# Side-chain changes in a minibinder for methylmalonyl-CoA epimerase

The target was methylmalonyl-CoA epimerase from the Bacteroidota/Chlorobiota group.

Target sequence: MIRLEHIGIAVRDARAVATLYEQLLGHGPYKAETVEREGVRTHFIQAGTAKLELLEALGPDSPVAKYLERRGEGLHHLAFEVDDIHAEMQRLRDLGFTPLSDEPRPGADGKLIFFLHPKQTHGVLVEFCQSVDAGS

Starting binder sequence: NEYFELNASLAHQPKLLFAGGDTTKKEFEEFKRKALEEADEKEKEAKREGNEDLLKGVKDYRKMIDEYEKVYRKFNGDR

Folding the sequences together gives this model.
């Protein structure tokens, strides 16, 4: 089974955008995570069974700042959760896609992840993930 | 766990590096330079402390950088 896990949104001012989504959805972010070496802070907003991730740059050298310069604020990436990420990666390879890694990798929040290159998906960065901490 | 934390950050790097699909060669080379510097620093730390988990993590970290470079070249210009 495949479900939408989160939508990433590049933002210039995370506080202003969080306030907007609080007005739209009735609640604001429940968590923020900062990765200083990457120059990014991510704010997490629950949206039904999925999440919104507001991506803000911590400085002008951040890759998020570069993204904002070229593309502006807006939709940044999609992430789908799958039941068997190794099988999904193989299925996509059989269909002719080239994931960005040779195998799924441990990511944040107890998940395995991989990505497809946007040039194969009409310009949208697509992530696949599987939760592994719940099953042990 | 230092292995997991080191590699989890890099595993999410496509959100920063590949989003939009128009990363320039200069931008990719700067990412690579910074990532390899981090790998070198963590390797020295791991050897100094005898931290085998971190050494394994650095090896996988470097492999992931190489994988990103191969795919970057495939979609942004052949060798």
């Amino acid at each position: 089974m495949i479900r939408l896990e989160h939508i990433g949104i590049a933002v210039r001012d995370a506080r202003a955008v969080a306030t907007l989504y609080e007005q739209l959805l009735g609640h604001g972010p429940y968590k923020a995570e900062t990765v200083e070496r990457e120059g990014v802070r991510t704010h997490f907003i629950q949206a039904g069974t999925a999440k919104l991730e507001l991506l803000e740059a911590l400085g002008p050298d951040s890759p998020v700042a570069k993204y904002l310069e070229r593309r502006g604020e807006g939709l940044h990436h999609l992430a789908f959760e799958v039941d068997d990420i190794h099988a999904e990666m193989q299925r996509l390879r059989d269909l002719g896609f080239t994931p960005l890694s040779d195998e799924p990798r441990p990511g944040a929040d107890g998940k395995l992840i991989f990505f497809l290159h946007p040039k194969q998906t009409h310009g949208v960065l697509v992530e696949f993930c599987q939760s592994v901490d719940a099953g042990s | 766990n230092e292995y997991f934390e080191l590699n989890a950050s890099l595993a999410h790097q496509p959100k920063l590096l590949f989003a939009g699909g128009d990363t320039t060669k200069k931008e990719f080379e700067e990412f690579k330079r910074k990532a390899l510097e981090e790998a070198d620093e963590k390797e020295k730390e791991a050897k100094r402390e005898g931290n085998e988990d971190l050494l394994k993590g650095v090896k996988d970290y470097r492999k992931m950088i190489d994988e990103y470079e191969k795919v970057y070249r495939k979609f942004n210009g052949d060798r």

Every structure and outcome here was predicted by computation, and binding was never measured.

## Trial 1

Changing F to W at position 4 of the binder left predicted binding about level with the template, meaning the best design so far. F4, in helix 1, had no consistent target contact. W4 reached target P106, G110 and K111 and hydrogen-bonded to the G107 backbone. Elsewhere, binder Q13 and N76 gained hydrogen bonds to target E38 and H117, respectively, while binder D22 stopped packing against target R70. These shifts brought no net benefit, and F4 stayed.

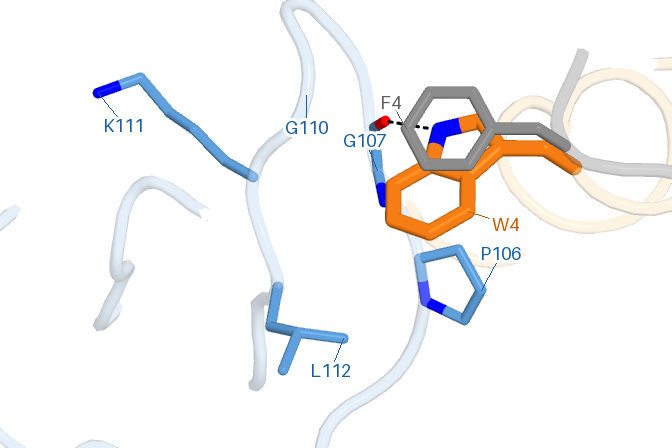
F to W at position 4 near target P106, G107, G110 and K111, with the old side chain gray, the new one orange and target residues blue. In every panel, a dashed line is a polar contact in that particular model; a bond that most other predictions lack is treated as absent in the text.

## Trial 2

Y to R at position 68 was computed to be unfavorable. In helix 3, Y68 had rested against target L100, whereas the R68 variant could not be placed reliably on the target. A flexible, charged side chain was probably a poor partner for leucine.

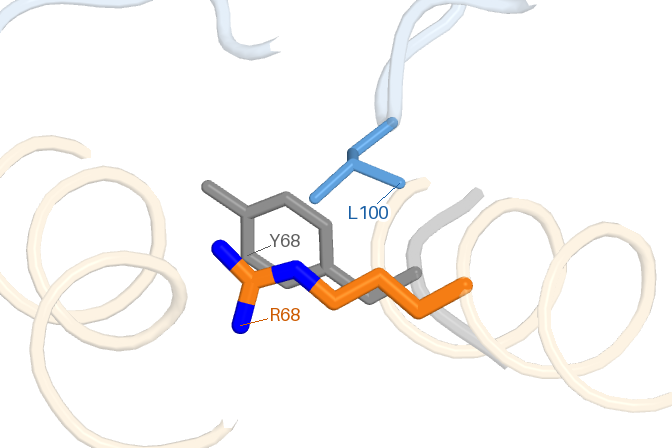
Y to R at position 68, beside target L100.

## Trial 3

With G to W at position 21, the binder underperformed in silico. This loop glycine had only grazed target H117, P118 and K119, and with tryptophan the binding mode became uncertain. The loop may have needed glycine's small size or backbone freedom.

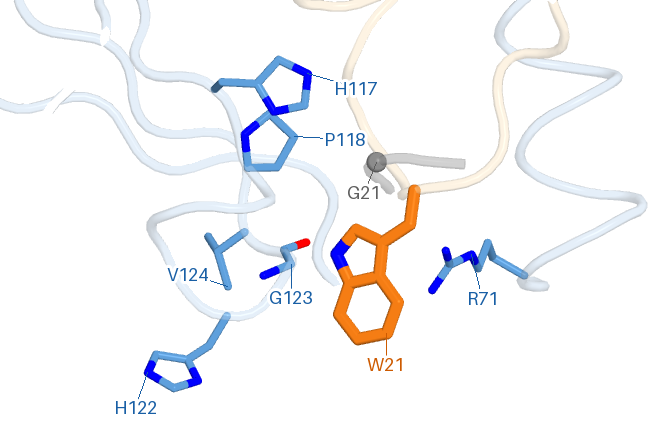
G to W at position 21, with target R71, H117, P118 and H122.

## Trial 4

Y to W at position 68 gave a predicted loss. No dependable arrangement of the complex emerged to replace the one holding Y68 against target L100. Since tryptophan is also aromatic, the position seemed to require something more specific than a ring, perhaps tyrosine's shape or hydroxyl.

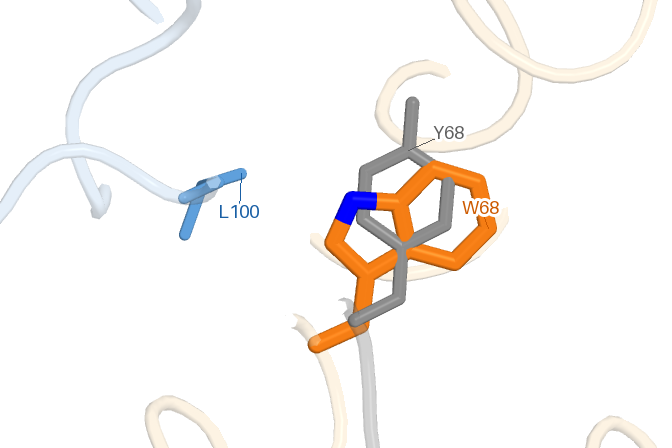
Y to W at position 68, next to target L100.

## Trial 5

After E to L at position 27, predicted binding was weaker. E27, in helix 2, had formed a salt bridge with target R70, which leucine could not supply. The variant's placement was uncertain, so the missing charge was only a likely cause.

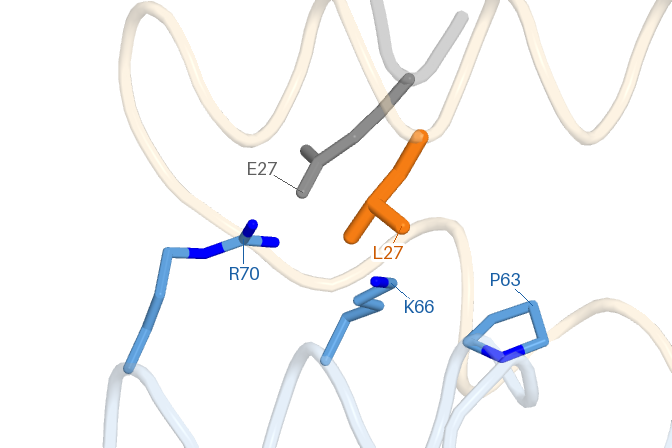
E to L at position 27 near target P63, K66 and R70, with the variant overlaid on the earlier design's pose.

## Trial 6

E to I at position 27 was inferior by the score. Isoleucine also removed the carboxylate that paired with target R70, and the docking was again unreliable. Similar results from two differently branched hydrophobic residues suggested that the charge mattered. E27 was retained.

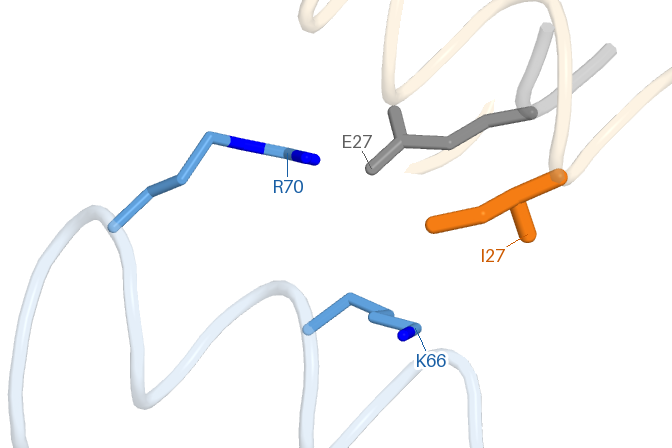
E to I at position 27 near target K66 and R70, with the variant superimposed on the earlier design's pose.

## Trial 7

Q to M at position 13 was computed to be roughly neutral. Q13, in helix 1, had brushed target E38. Methionine settled against that residue, and binder V71 picked up a contact with target T98. A nonpolar side chain probably had little to gain beside a glutamate, and the template kept Q13.

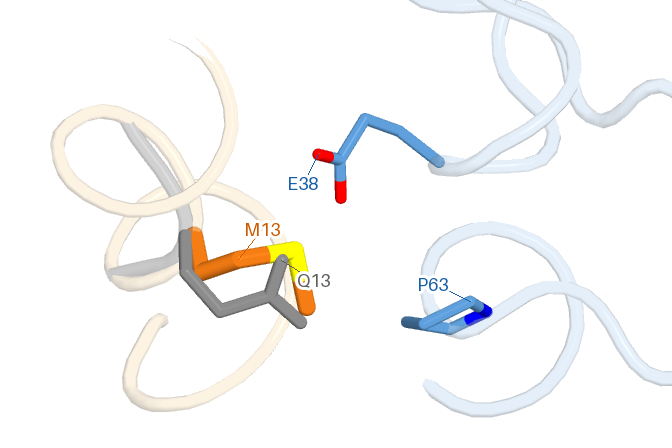
Q to M at position 13, with target E38 and P63.

## Trial 8

The binder carrying E to Y at position 38 outperformed the template in silico. Its helix 2 glutamate had made a salt bridge with target R37, and tyrosine lay against the same arginine instead. An aromatic ring can cover arginine's aliphatic stem or flat guanidinium group, which may have been worth more than an ion pair competing with water. Y38 entered the template.

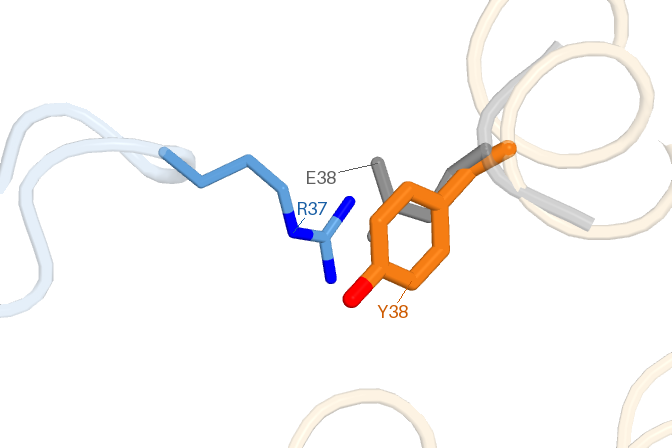
E to Y at binder position 38, beside target R37.

## Trial 9

A to Q at position 11 weakened predicted binding. A11, in helix 1, had sat against target I113, but the glutamine variant had no trustworthy bound position. A methyl group suited this close, nonpolar contact, and a longer polar side chain may have crowded it.

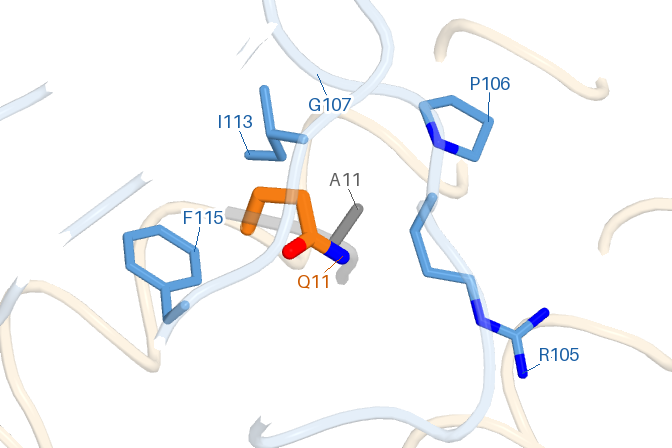
A to Q at position 11, with target R105, P106, G107, I113 and F115.

## Trial 10

F to W at position 4, now made with Y38 present, scored about even with the template. Here F4 already touched target P106 and G107. W4 contacted P106, G110 and V132 and hydrogen-bonded to the G107 backbone. As in trial 1, the larger ring reached farther without a predicted advantage, so it was not kept.

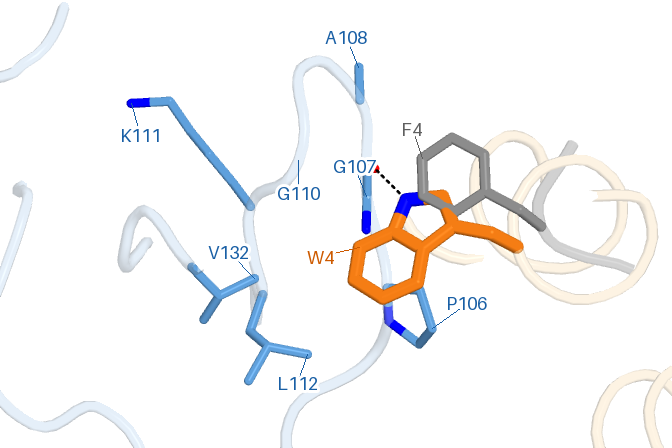
F to W at position 4, with target P106, G107, G110 and V132.

## Trial 11

T to S at position 23 produced a large predicted loss. This loop threonine had no persistent target contact, yet removing its methyl group left the complex poorly defined. The contacts did not explain the result, although threonine may have helped shape the binder's loop.

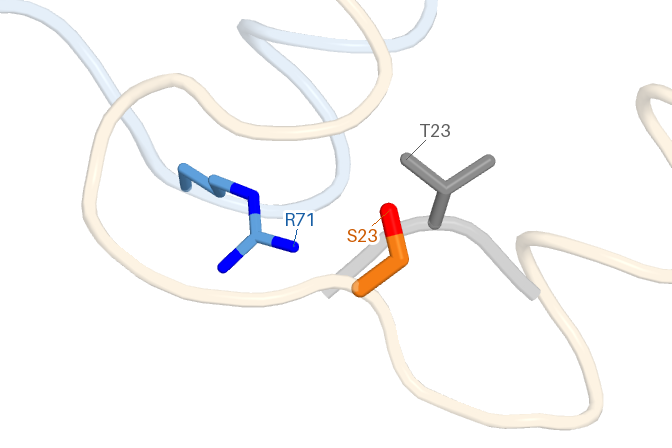
T to S at position 23, with target R71.

## Trial 12

K to R at binder position 70 made little difference in silico. The helix 3 lysine had only skimmed target D102, whereas arginine formed a salt bridge with it. The positive charge was present either way, which may explain why closer pairing added so little. The lysine remained.

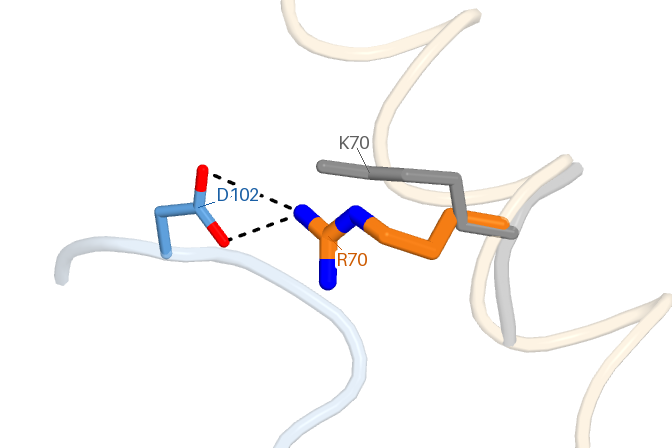
K to R at binder position 70, beside target D102.

## Trial 13

G to D at position 20 was computed to be favorable. The loop glycine had made a backbone hydrogen bond to target R71. Aspartate preserved it, nestled against target Y67 and R71, and formed a salt bridge with target R70, while binder D22 lost its own bridge to that arginine. The benefit plausibly came from filling space with a short acidic side chain beside basic residues. D20 was carried forward.

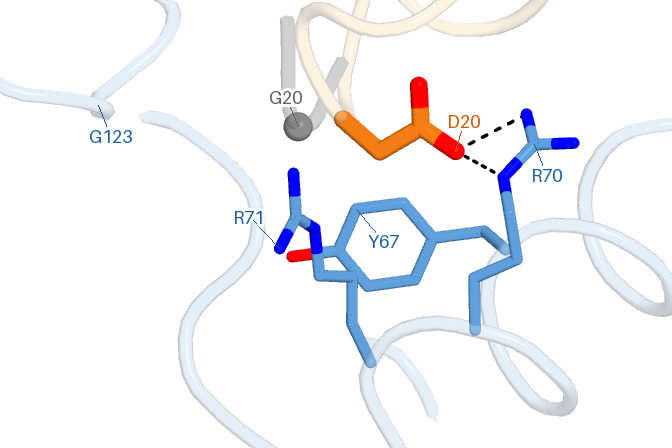
G to D at position 20, with target Y67, R70 and R71.

## Trial 14

Y to F at position 68 underperformed the template in silico. The ring still met target L100, but binder K74 lost its contact with target T98. Only the hydroxyl had been removed, so it may have helped position helix 3, though no target partner for it was evident. With arginine, tryptophan and phenylalanine all inferior, Y68 stayed.

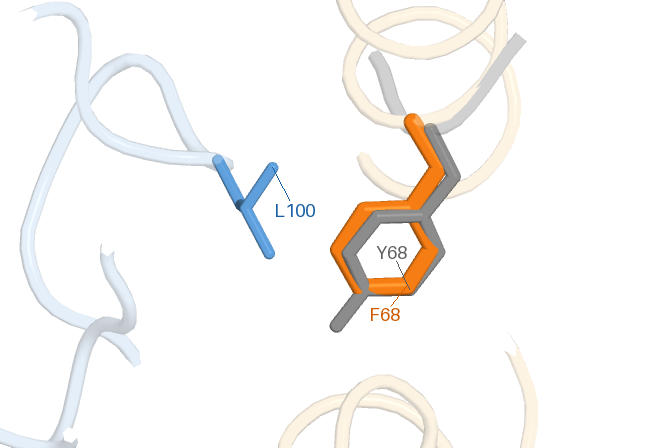
Y to F at position 68, against target L100.

## Trial 15

Predicted binding was much weaker after H to W at position 12. In helix 1, H12 had contacted target G107 and I113 and hydrogen-bonded to the A108 backbone. W12 lay on a different patch, made of target V35, E38, V40, L55 and V64, and binder S9 and Q13 gained hydrogen bonds to target E38.

Meanwhile, binder A8 left target G107, binder A11 left target I113, and binder K15 lost its salt bridge with target E53. The bulky ring apparently displaced the helix, and the new contacts did not make up for the old.

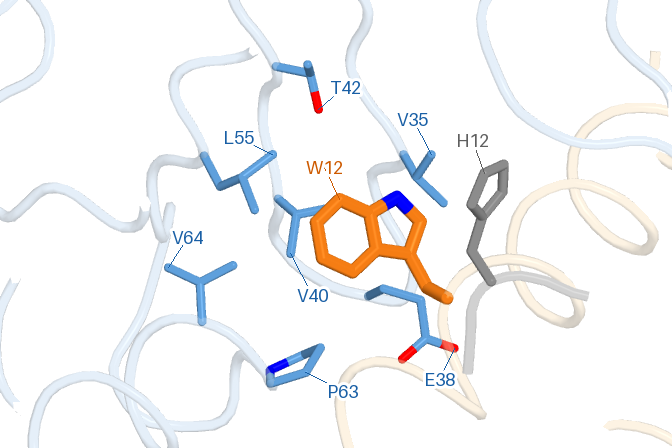
H to W at position 12 near target V35, E38, V40, L55 and V64, with the old binder overlaid on the new pose.

## Trial 16

D to S at position 22 was computed to be strongly unfavorable. This loop aspartate had held a salt bridge with target R71, and the serine variant could not be docked with confidence. Serine's neutral hydroxyl probably could not replace that charge pairing, even with D20 nearby.

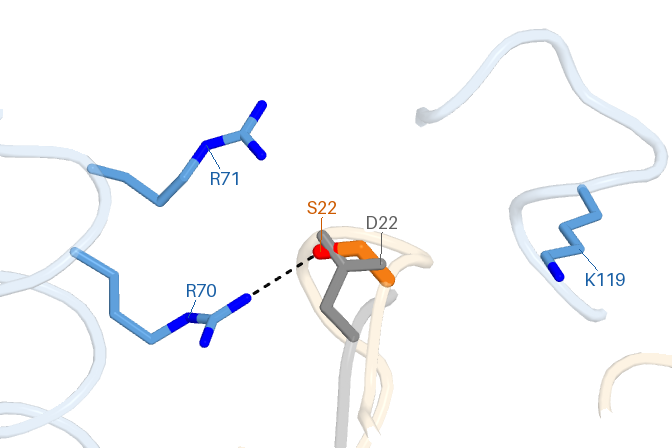
D to S at position 22, with target R70, R71 and K119.

## Trial 17

L to D at position 16 was far inferior by the score. L16, in helix 1, had fitted against target E38, V40 and P63, while the variant's position on the target was unresolved. Aspartate would likely have stripped away nonpolar contact and put a negative charge near the target's glutamate.

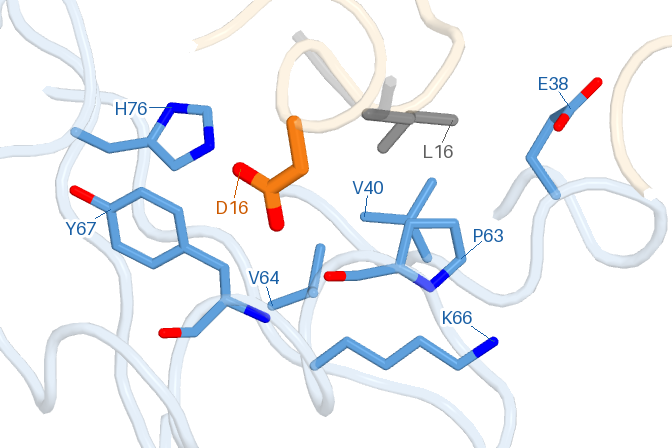
L to D at position 16 near target E38, V40 and P63, with the variant superimposed on the earlier design's pose.

## Trial 18

N to V at position 7 yielded a predicted gain. N7, in helix 1, had made only glancing contact with target P106, whereas valine sat against it. A compact hydrophobic side chain was probably a better match for the proline ring than a polar amide. V7 was kept.

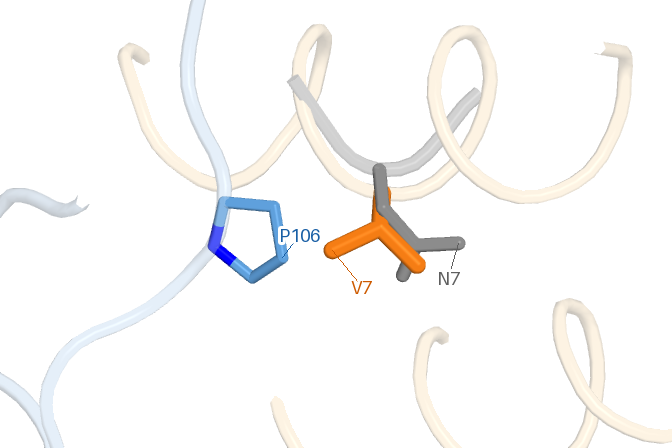
N to V at position 7, beside target P106.

## The final design and what the target favors

The best design combined E to Y at position 38, G to D at position 20 and N to V at position 7. It far outperformed the starting binder in silico, and its interface was predicted with confidence.

Final binder sequence: NEYFELVASLAHQPKLLFADGDTTKKEFEEFKRKALEYADEKEKEAKREGNEDLLKGVKDYRKMIDEYEKVYRKFNGDR

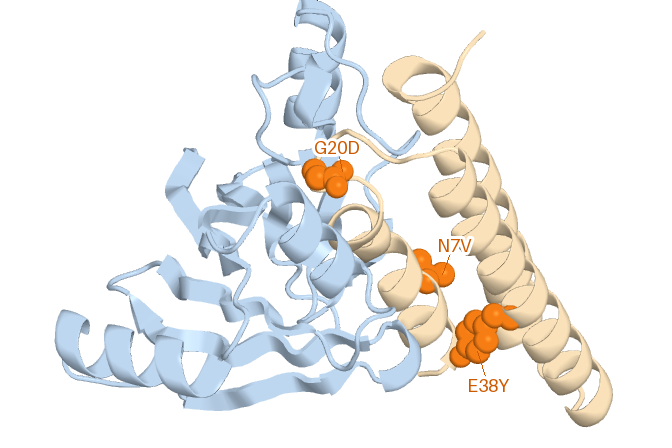
The final complex, with the target pale blue, the binder pale orange and the side chains that differ from the start as orange spheres.

Along helix 1, the predictions favored a close fit: valine at binder position 7 against target P106, alanine at 11 against I113, histidine at 12 by the A108 backbone, and leucine at 16 against E38 and P63. Binder P14 met target L100 and F115, and binder K15 paired with target E53 and E127, though neither was varied.

Facing target R70 and R71, the predictions favored acidic side chains at binder positions 20, 22 and 27, with G21 and T23 preserved in the loop. At target R37, however, a tyrosine at binder position 38 was preferred to glutamate. Target L100 was best served by tyrosine at binder position 68, with the untested F18, V71 and F75 also covering it.

The predictions argued against added bulk at binder positions 11, 12 and 21, an acid at 16, loss of charge at 22 or 27, and even conservative changes at 23 or 68. Extra contacts from W4, M13 or R70 on the binder brought no clear predicted benefit.